# A nanobody against an acidic loop and an aromatic helix

This site posed a mixed chemical problem. A glutamate-rich loop with exposed backbone lay beside a helix bearing aromatic rings and lysines, so a binder had to accommodate both charges and a hydrophobic patch. The target was molybdopterin-guanine dinucleotide biosynthesis protein B from Bacillaceae.

Target: MTKVIQVVGYKNTGKTTMMEWFVNYFIQKGYRVGTIKHDGHEFEMDHEDTDTWRHTKAGAHVTAISSRQKSAIVKQQPMSLEEMIQQMDQDVDLIFVEGFKKADFPKIVMLKERQELSFLQSLTNVVACITWFSDCLWEGETFSIEEKQKVCYFLNKNVIQKGGH

Starting nanobody: EVQLVESGGGLVQAGGSLRLSCAASGSTSFDGRLRWYRQAPGKQRELVASIDSLGRTAYVDSVKGRFTISRDNAENTLYLQMNSLKPEDTAVYYCWDRDLSLPNGQYWGQGTQVTVSS

The predicted pose of the binder on its target:
């Protein structure tokens, strides 16, 4: 059963860096790892002027490419978080999600300033927060931004393996 | 097995000082976040101070400037220096250790009584 962990927080709180640490750590533990990112803006995964870029610009609703080592499918329609997870769950053991703050999966919350502690009240299923500041008295699990290895260890032992016995 | 043992409590007059210690025995590394809690008679247990693995500290407002949490990683010991004690600081003080090597690994000491007389 594929496990899903979210990383949420305001801009510039270190979400992407933390995502990189999680992916790297769990790959080294032997997990197959996927990632999902919420982007509120237009994005481009393809290089300008490639053949597939040209297919898309000509109006293709779905464009696919395959090579010896990788493949990609790009759809010109939105996909829900649950749909993306379902498409990935046969290929991976873990999925780390950057964003989608209103979803109800276990969350690591990045906090840069003390005033952002109120953000925790708007979230569900918070398993830990990671802070840039030192005077955090939130009684849930708390780590410093400088404790990335300990956060990974915590996730492995307390969130990912907890349900697996 | 892990046991946390607090010491240094006692009776002290208002304005006095006490230093609490918490020592771990057993296999814990004592390397994660550590906290002091207290529970006054008839009240819920409350967080007093926290110190992370990097030595960064946090305090509740009622003790800021009077209490200092510290740790000695070489001796696996947690301290709480309590200065300018007030009668409202009277409580049983507990140390708390988060052991990240175990699922839900956290340990509480049995507590040490601090009584501040007016």
């Amino acid at each position: 059963m594929t496990k899903v962990i979210q990383v949420v927080g305001y801009k510039n709180t270190g979400k992407t860096t933390m995502m990189e640490w999680f992916v790297n750590y769990f790959i080294q533990k032997g997990y197959r790892v996927g990632t999902i990112k919420h982007d509120g803006h237009e994005f481009e995964m393809d290089h300008e002027d490639t053949d597939t870029w040209r297919h898309t610009k000509a109006g293709a609703h779905v464009t696919a490419i395959s090579s010896r080592q990788k493949s990609a499918i790009v759809k010109q329609q939105p996909m829900s978080l649950e749909e993306m997870i379902q498409q990935m769950d046969q290929d991976v053991d873990l999925i780390f999600v950057e964003g989608f703050k209103k979803a109800d999966f276990p969350k690591i919350v990045m906090l840069k300033e003390r005033q952002e502690l109120s953000f925790l009240q708007s979230l569900t299923n918070v398993v830990a927060c990671i802070t840039w500041f030192s005077d955090c008295l939130w009684e849930g699990e708390t780590f410093s931004i400088e404790e990335k290895q300990k956060v990974c260890y915590f996730l492995n032992k307390n969130v990912i393996q907890k349900g697996g016995h | 097995e892990v046991q946390l043992v607090e010491s240094g409590g006692g009776l002290v007059q208002a304005g006095g000082s006490l230093r609490l210690s918490c020592a771990a025995s057993g296999s814990t590394s004592f390397d994660g976040r550590l906290r002091w809690y207290r529970q006054a008679p008839g009240k819920q247990r409350e967080l007093v101070a926290s110190i992370d693995s990097l030595g960064r500290t946090a305090y509740v407002d009622s003790v800021k400037g009077r209490f200092t949490i510290s740790r000695d990683n070489a001796e696996n010991t947690l301290y709480l220096q309590m200065n300018s004690l007030k009668p409202e600081d009277t409580a049983v003080y507990y140390c708390w250790d988060r052991d990240l090597s175990l699922p839900n690994g956290q340990y509480w000491g049995q507590g040490t009584q601090v009584t501040v007389s007016s």

Nothing was measured in the lab; every structure and outcome was computed. Numbering is sequential along each chain, not by an antibody scheme. Mutations are always in the binder, and each mutant was built on and compared with the incumbent, the best design so far.

## 1. Ser101His

Ser101, in CDR3, grazed the target's Tyr153 and Lys157. The mutation appeared to impair predicted binding severely. No reliable pose emerged, which such faint contacts did not explain.

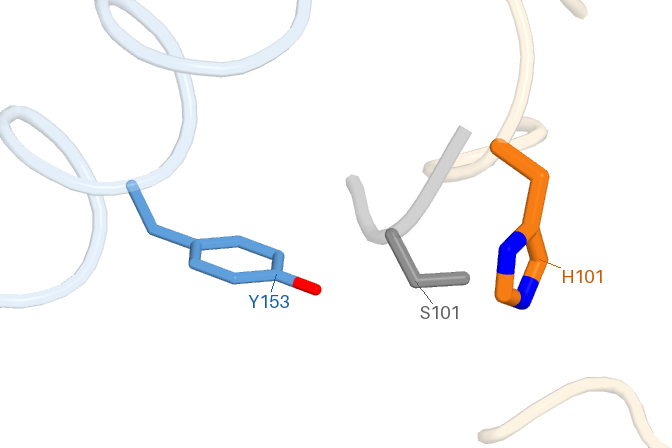
Ser101His overlaid on the earlier pose near Tyr153, with the old side chain gray, the new orange and target residues blue. The close-ups each come from a single predicted structure, whose polar contacts are dashed; only those that persist from model to model count as bonds in the text.

## 2. Arg35His/Ser53Asp/Leu54Glu/Arg56Met

Arg35, in CDR1, hydrogen-bonded to the target backbone at Glu139 and Gly140. In CDR2, Ser53 bonded to the target's Glu147, Leu54 lay against Glu146 and Glu147, and Arg56 engaged Phe133, Ser134 and Ser144. Once mutated, the binder was expected to grip far more loosely, and had no settled pose. Adding acids beside target glutamates while removing arginines plausibly caused repulsion.

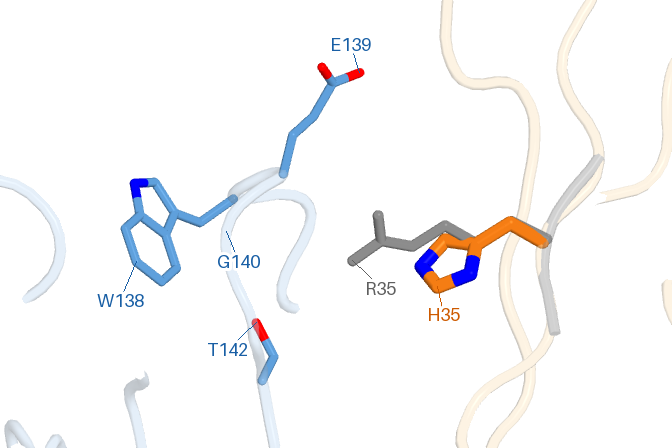
Arg35His overlaid on the earlier pose, with target Trp138, Glu139, Gly140 and Thr142.

## 3. Tyr59His/Leu100Ile/Ser101His/Asn104Asp

Tyr59, in CDR2, brushed the target's Leu137. In CDR3, Leu100 nestled against the target's Phe143, Lys150, Tyr153 and Phe154, Ser101 grazed the helix, and Asn104's backbone bonded to Asn158. According to the prediction, this mutant bound better, and it became the incumbent.

Asp104 added a salt bridge to the target's Lys162, His101 rested on Tyr153, and the backbones of Ile100 and Leu102 bonded to Asn158. His59 stayed peripheral. CDR3 seemed better anchored, though no single mutation could be credited. His101, harmful alone, was evidently tolerated in this company.

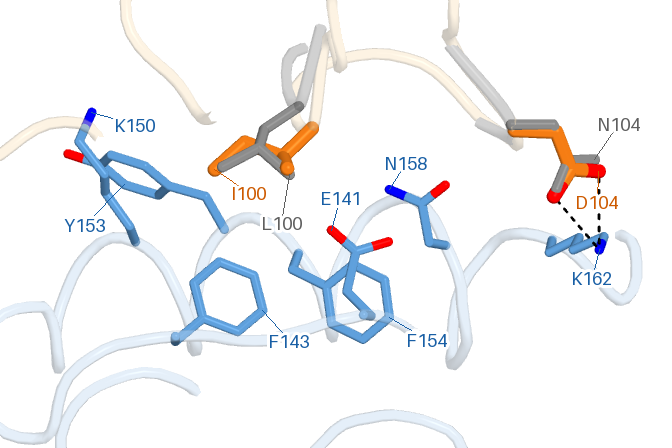
Leu100Ile and Asn104Asp with target Phe143, Lys150, Tyr153, Phe154, Asn158 and Lys162.

## 4. Asp52Thr/Leu54Arg/Arg56Lys/Leu102Phe

In CDR2, Asp52 sat near the target's like-charged Glu147, Leu54 leaned on that glutamate, and Arg56 now skimmed Trp132 and Ser144. Leu102's backbone held target Asn158. The set was a large predicted loss for binding, with no dependable pose. Charges that looked better matched were not enough, and the culprit remained unclear.

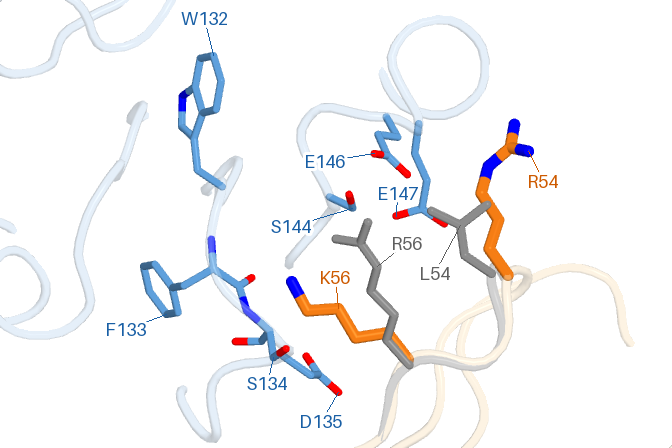
Arg56Lys and Leu54Arg overlaid on the earlier pose, near target Ser134, Ser144, Glu146 and Glu147.

## 5. Arg35His/Ser53Tyr/Arg56Tyr/Ile100Val

Arg35 bonded to the target's Glu139 backbone and Ser53 to Glu147; Arg56 made only glancing contact, and Ile100 occupied the aromatic patch. These mutations appeared to weaken modelled binding sharply. No convincing complex formed; histidine's shorter reach or tyrosine's bulk may have contributed.

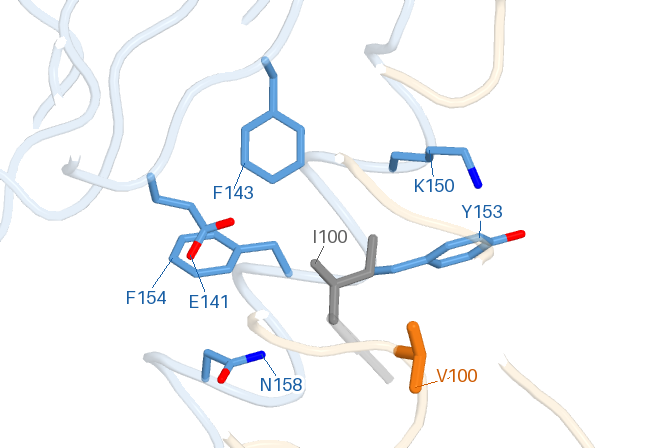
Ile100Val overlaid on the earlier pose, among target Phe143, Lys150, Tyr153 and Phe154.

## 6. His101Arg

His101 rested on the target's Tyr153. With arginine there, the binder was predicted to grip more loosely. Arg101 still touched Tyr153, but Leu102 lost its bond to Asn158 and Asp104 its packing on Lys162, suggesting that CDR3 had shifted.

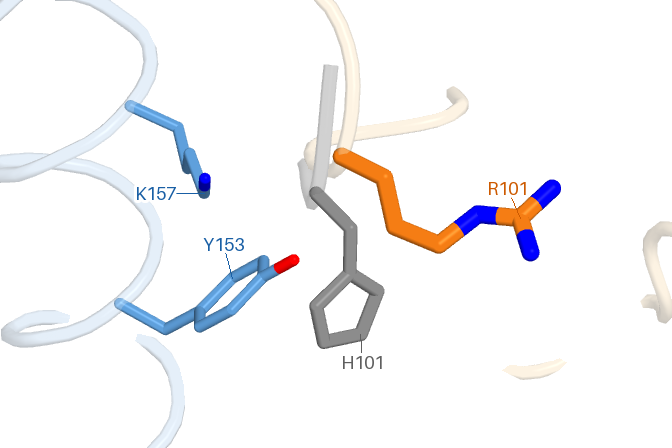
His101Arg with target Tyr153 and Lys157.

## 7. Asp104Trp

Asp104 paired with the target's Lys162 and bonded through its backbone to Asn158. By prediction, the mutant bound far worse. It had no credible pose, probably because a bulky, neutral indole could not replace the salt bridge.

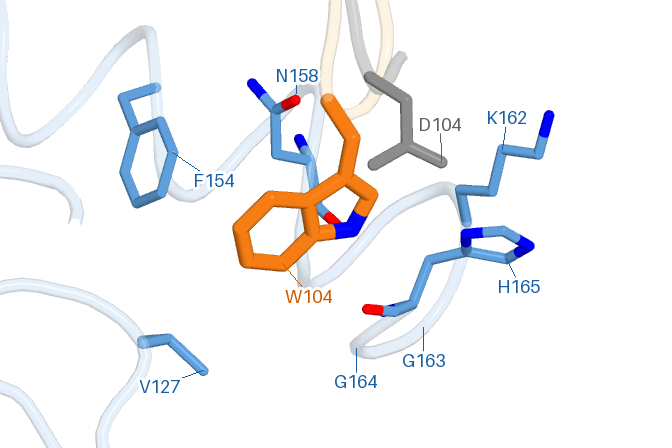
Asp104Trp with target Phe154, Asn158 and Lys162.

## 8. Ser50Tyr/Arg98Gly/Ile100Val/Leu102Ile

Ser50, in CDR2, had no stable contact. In CDR3, Arg98 linked the target's Glu141 and Asn158, Ile100 lay on the aromatic patch, and Leu102's backbone held Asn158. The combination was a heavy computed loss for binding, leaving the pose undetermined. Removing Arg98's salt bridge was a likely cause, but was not isolated.

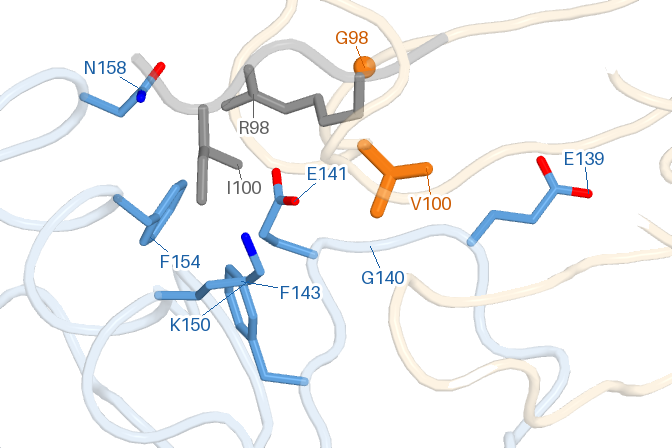
Ile100Val and Arg98Gly overlaid on the earlier pose, near target Glu141, Phe143, Phe154 and Asn158.

## 9. Thr57Gly

Thr57, in CDR2, brushed the target's Asp135. The mutation appeared to improve predicted binding and was carried forward. Gly57 only skimmed Ser134, but Ser53 gained a backbone hydrogen bond to target Glu147. Glycine's flexibility perhaps let CDR2 settle, although framework Val60 left the target's Leu137 and Lys64 approached its like-charged Arg114.

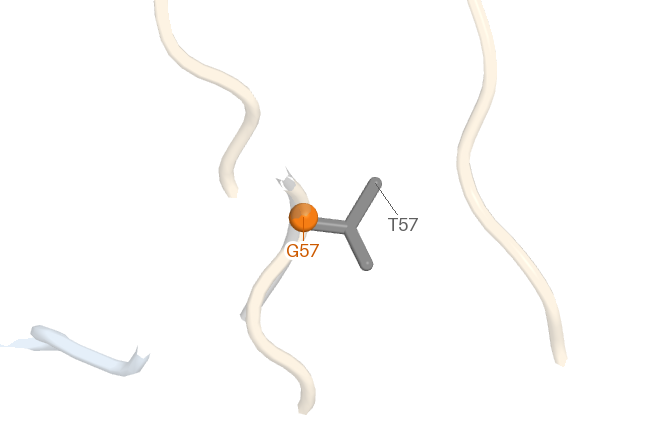
Thr57Gly, with no target residue close enough to draw.

## 10. His101Trp

His101 still lay against the target's Tyr153. Once tryptophan replaced it, the modelled grip was far looser. Trp101 kept that contact, but Ser53 lost its backbone bond to Glu147 and its packing on Lys150. The larger ring may have tilted the binder.

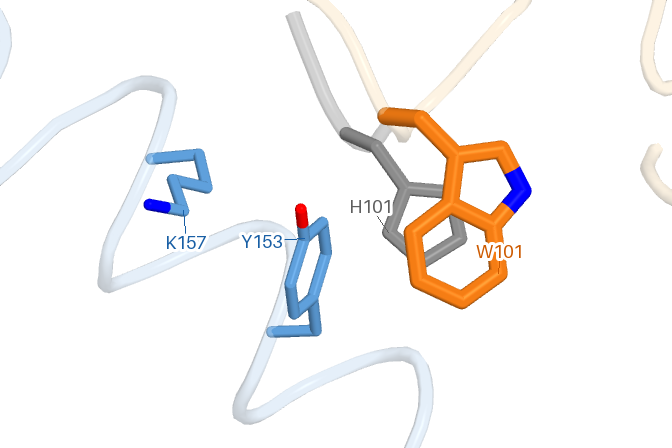
His101Trp with target Tyr153 and Lys157.

## 11. Arg56His

Arg56 now touched the target's Ser134, hydrogen-bonded to Ser144 and formed a salt bridge with Glu146. According to the prediction, the mutant bound better, making it the incumbent. His56 kept only the Ser134 contact, so the contacts did not explain the gain. Arginine's partners had varied between designs, hinting that they contributed little.

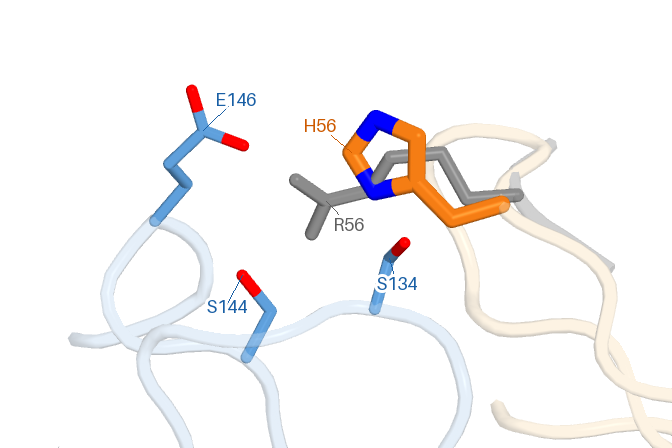
Arg56His with target Ser134, Ser144 and Glu146.

## 12. His101Trp, with His56 present

In the new incumbent, His101 remained on the target's Tyr153. Tryptophan was a large predicted loss for binding. It touched Tyr153 as before, but no other contact changed, so the earlier CDR2 disturbance could not be the whole explanation.

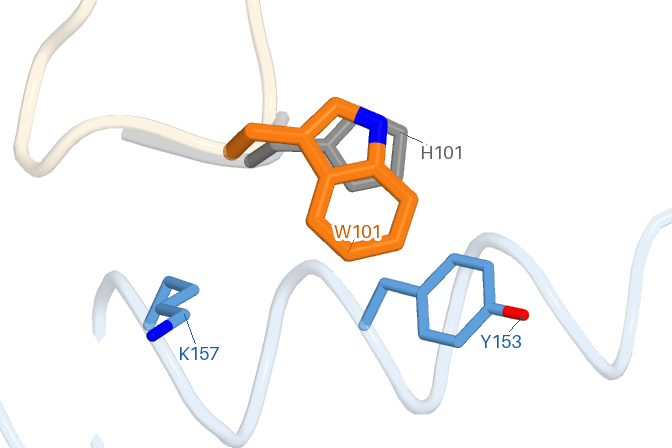
His101Trp beside target Tyr153 and Lys157.

## 13. Arg33Ile

Arg33, in CDR1, lay against the target's Thr142 and hydrogen-bonded to its backbone. Isoleucine appeared to impair computed binding greatly. No firm pose remained, presumably because a short hydrocarbon side chain could not supply that bond.

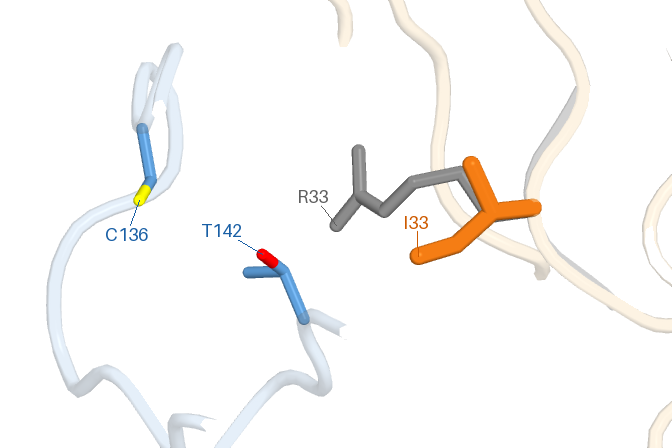
Arg33Ile with target Cys136 and Thr142.

## 14. Ser50Ile

Ser50 now grazed the target's Cys136 and Leu137. With isoleucine, the binder was expected to hold on more loosely. Ile50 packed against Leu137, but Arg33 switched from the target's Thr142 backbone to that of Cys136, and Arg35 lost backbone partners Trp138 and Gly140. The added bulk seemingly disturbed both arginines.

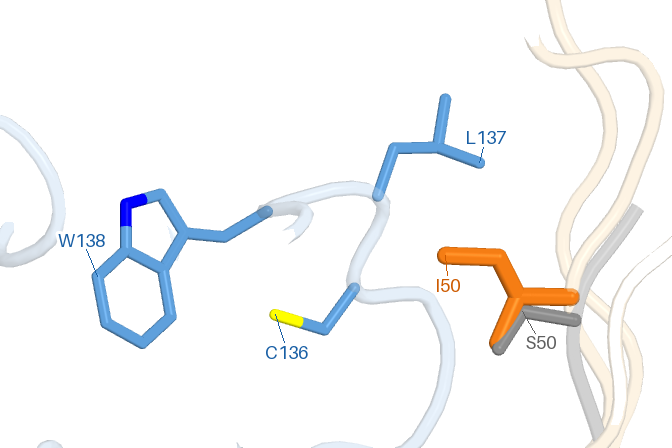
Ser50Ile with target Cys136, Leu137 and Trp138.

## 15. Ile100Leu

Ile100 touched the target's Phe143, Lys150, Tyr153 and Phe154, and its backbone bonded to Asn158. The reverted mutant was predicted to bind worse. Leu100 missed Tyr153, and both its backbone and Leu102's let go of Asn158. Isoleucine's β-branch probably helped shape CDR3 for those bonds.

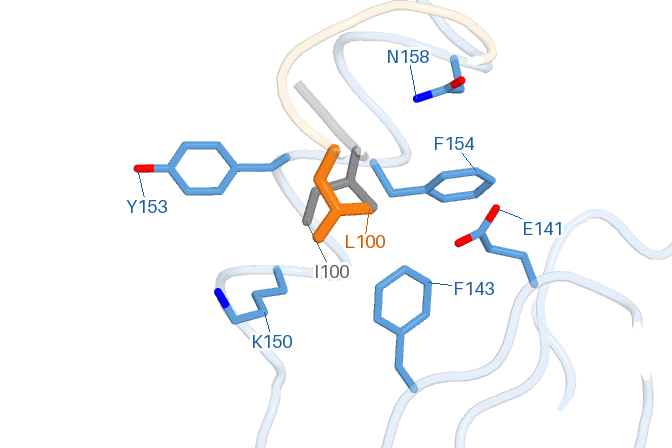
Ile100Leu with target Phe143, Lys150, Tyr153, Phe154 and Asn158.

## 16. Asp31Gln/Arg33His/Asp52Arg/Ser53Asn

Asp31, in CDR1, paired with the target's Lys150, and Arg33 held Thr142. Asp52 sat near target Glu147, to which Ser53 bonded. Together the mutations were a large predicted loss for binding, with no trustworthy pose. Giving up established polar contacts likely outweighed any attraction between Arg52 and Glu147.

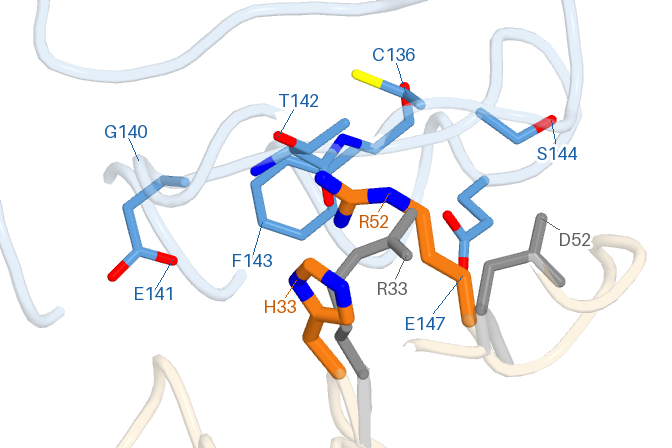
Asp52Arg and Arg33His overlaid on the earlier pose, near target Thr142, Ser144 and Glu147.

## What the target favored

The best design was mutant 11, carrying Arg56His/Thr57Gly/Tyr59His/Leu100Ile/Ser101His/Asn104Asp. It had a confidently modelled interface and was predicted to bind far better than the start.

Final nanobody: EVQLVESGGGLVQAGGSLRLSCAASGSTSFDGRLRWYRQAPGKQRELVASIDSLGHGAHVDSVKGRFTISRDNAENTLYLQMNSLKPEDTAVYYCWDRDIHLPDGQYWGQGTQVTVSS

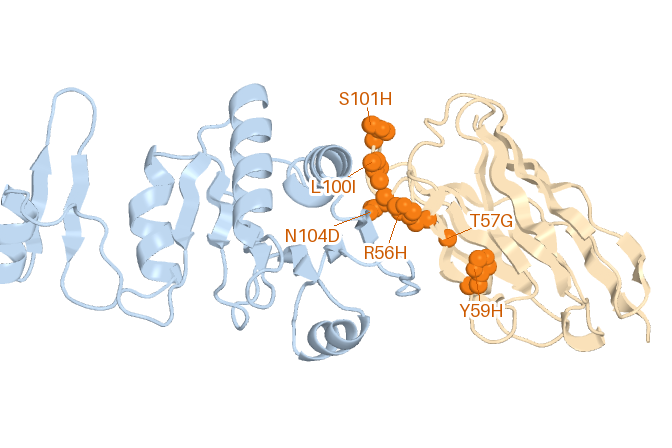
The final complex, with the target pale blue, the binder pale orange and side chains differing from the start as orange spheres.

The predictions favored long, basic side chains along the target's acidic stretch: Arg33 and Arg35 for its backbone, and Arg98 for Glu141. The target's Lys150 and Lys162 were met by Asp31 and Asp104, and its Glu147 by the small, polar Ser53. Of these binder residues, only Arg33 and Asp104 were tested singly.

The aromatic patch favored isoleucine over leucine at binder position 100, with CDR3's backbone bonded to target Asn158. Histidine suited position 101, but only alongside its companion mutations. In CDR2, His56 and a flexible Gly57 were preferred.

The predictions argued against tryptophan or arginine at 101, bulk at 50, and hydrophobic replacements for Arg33 or Asp104, all changes that risked unsettling the surrounding polar network.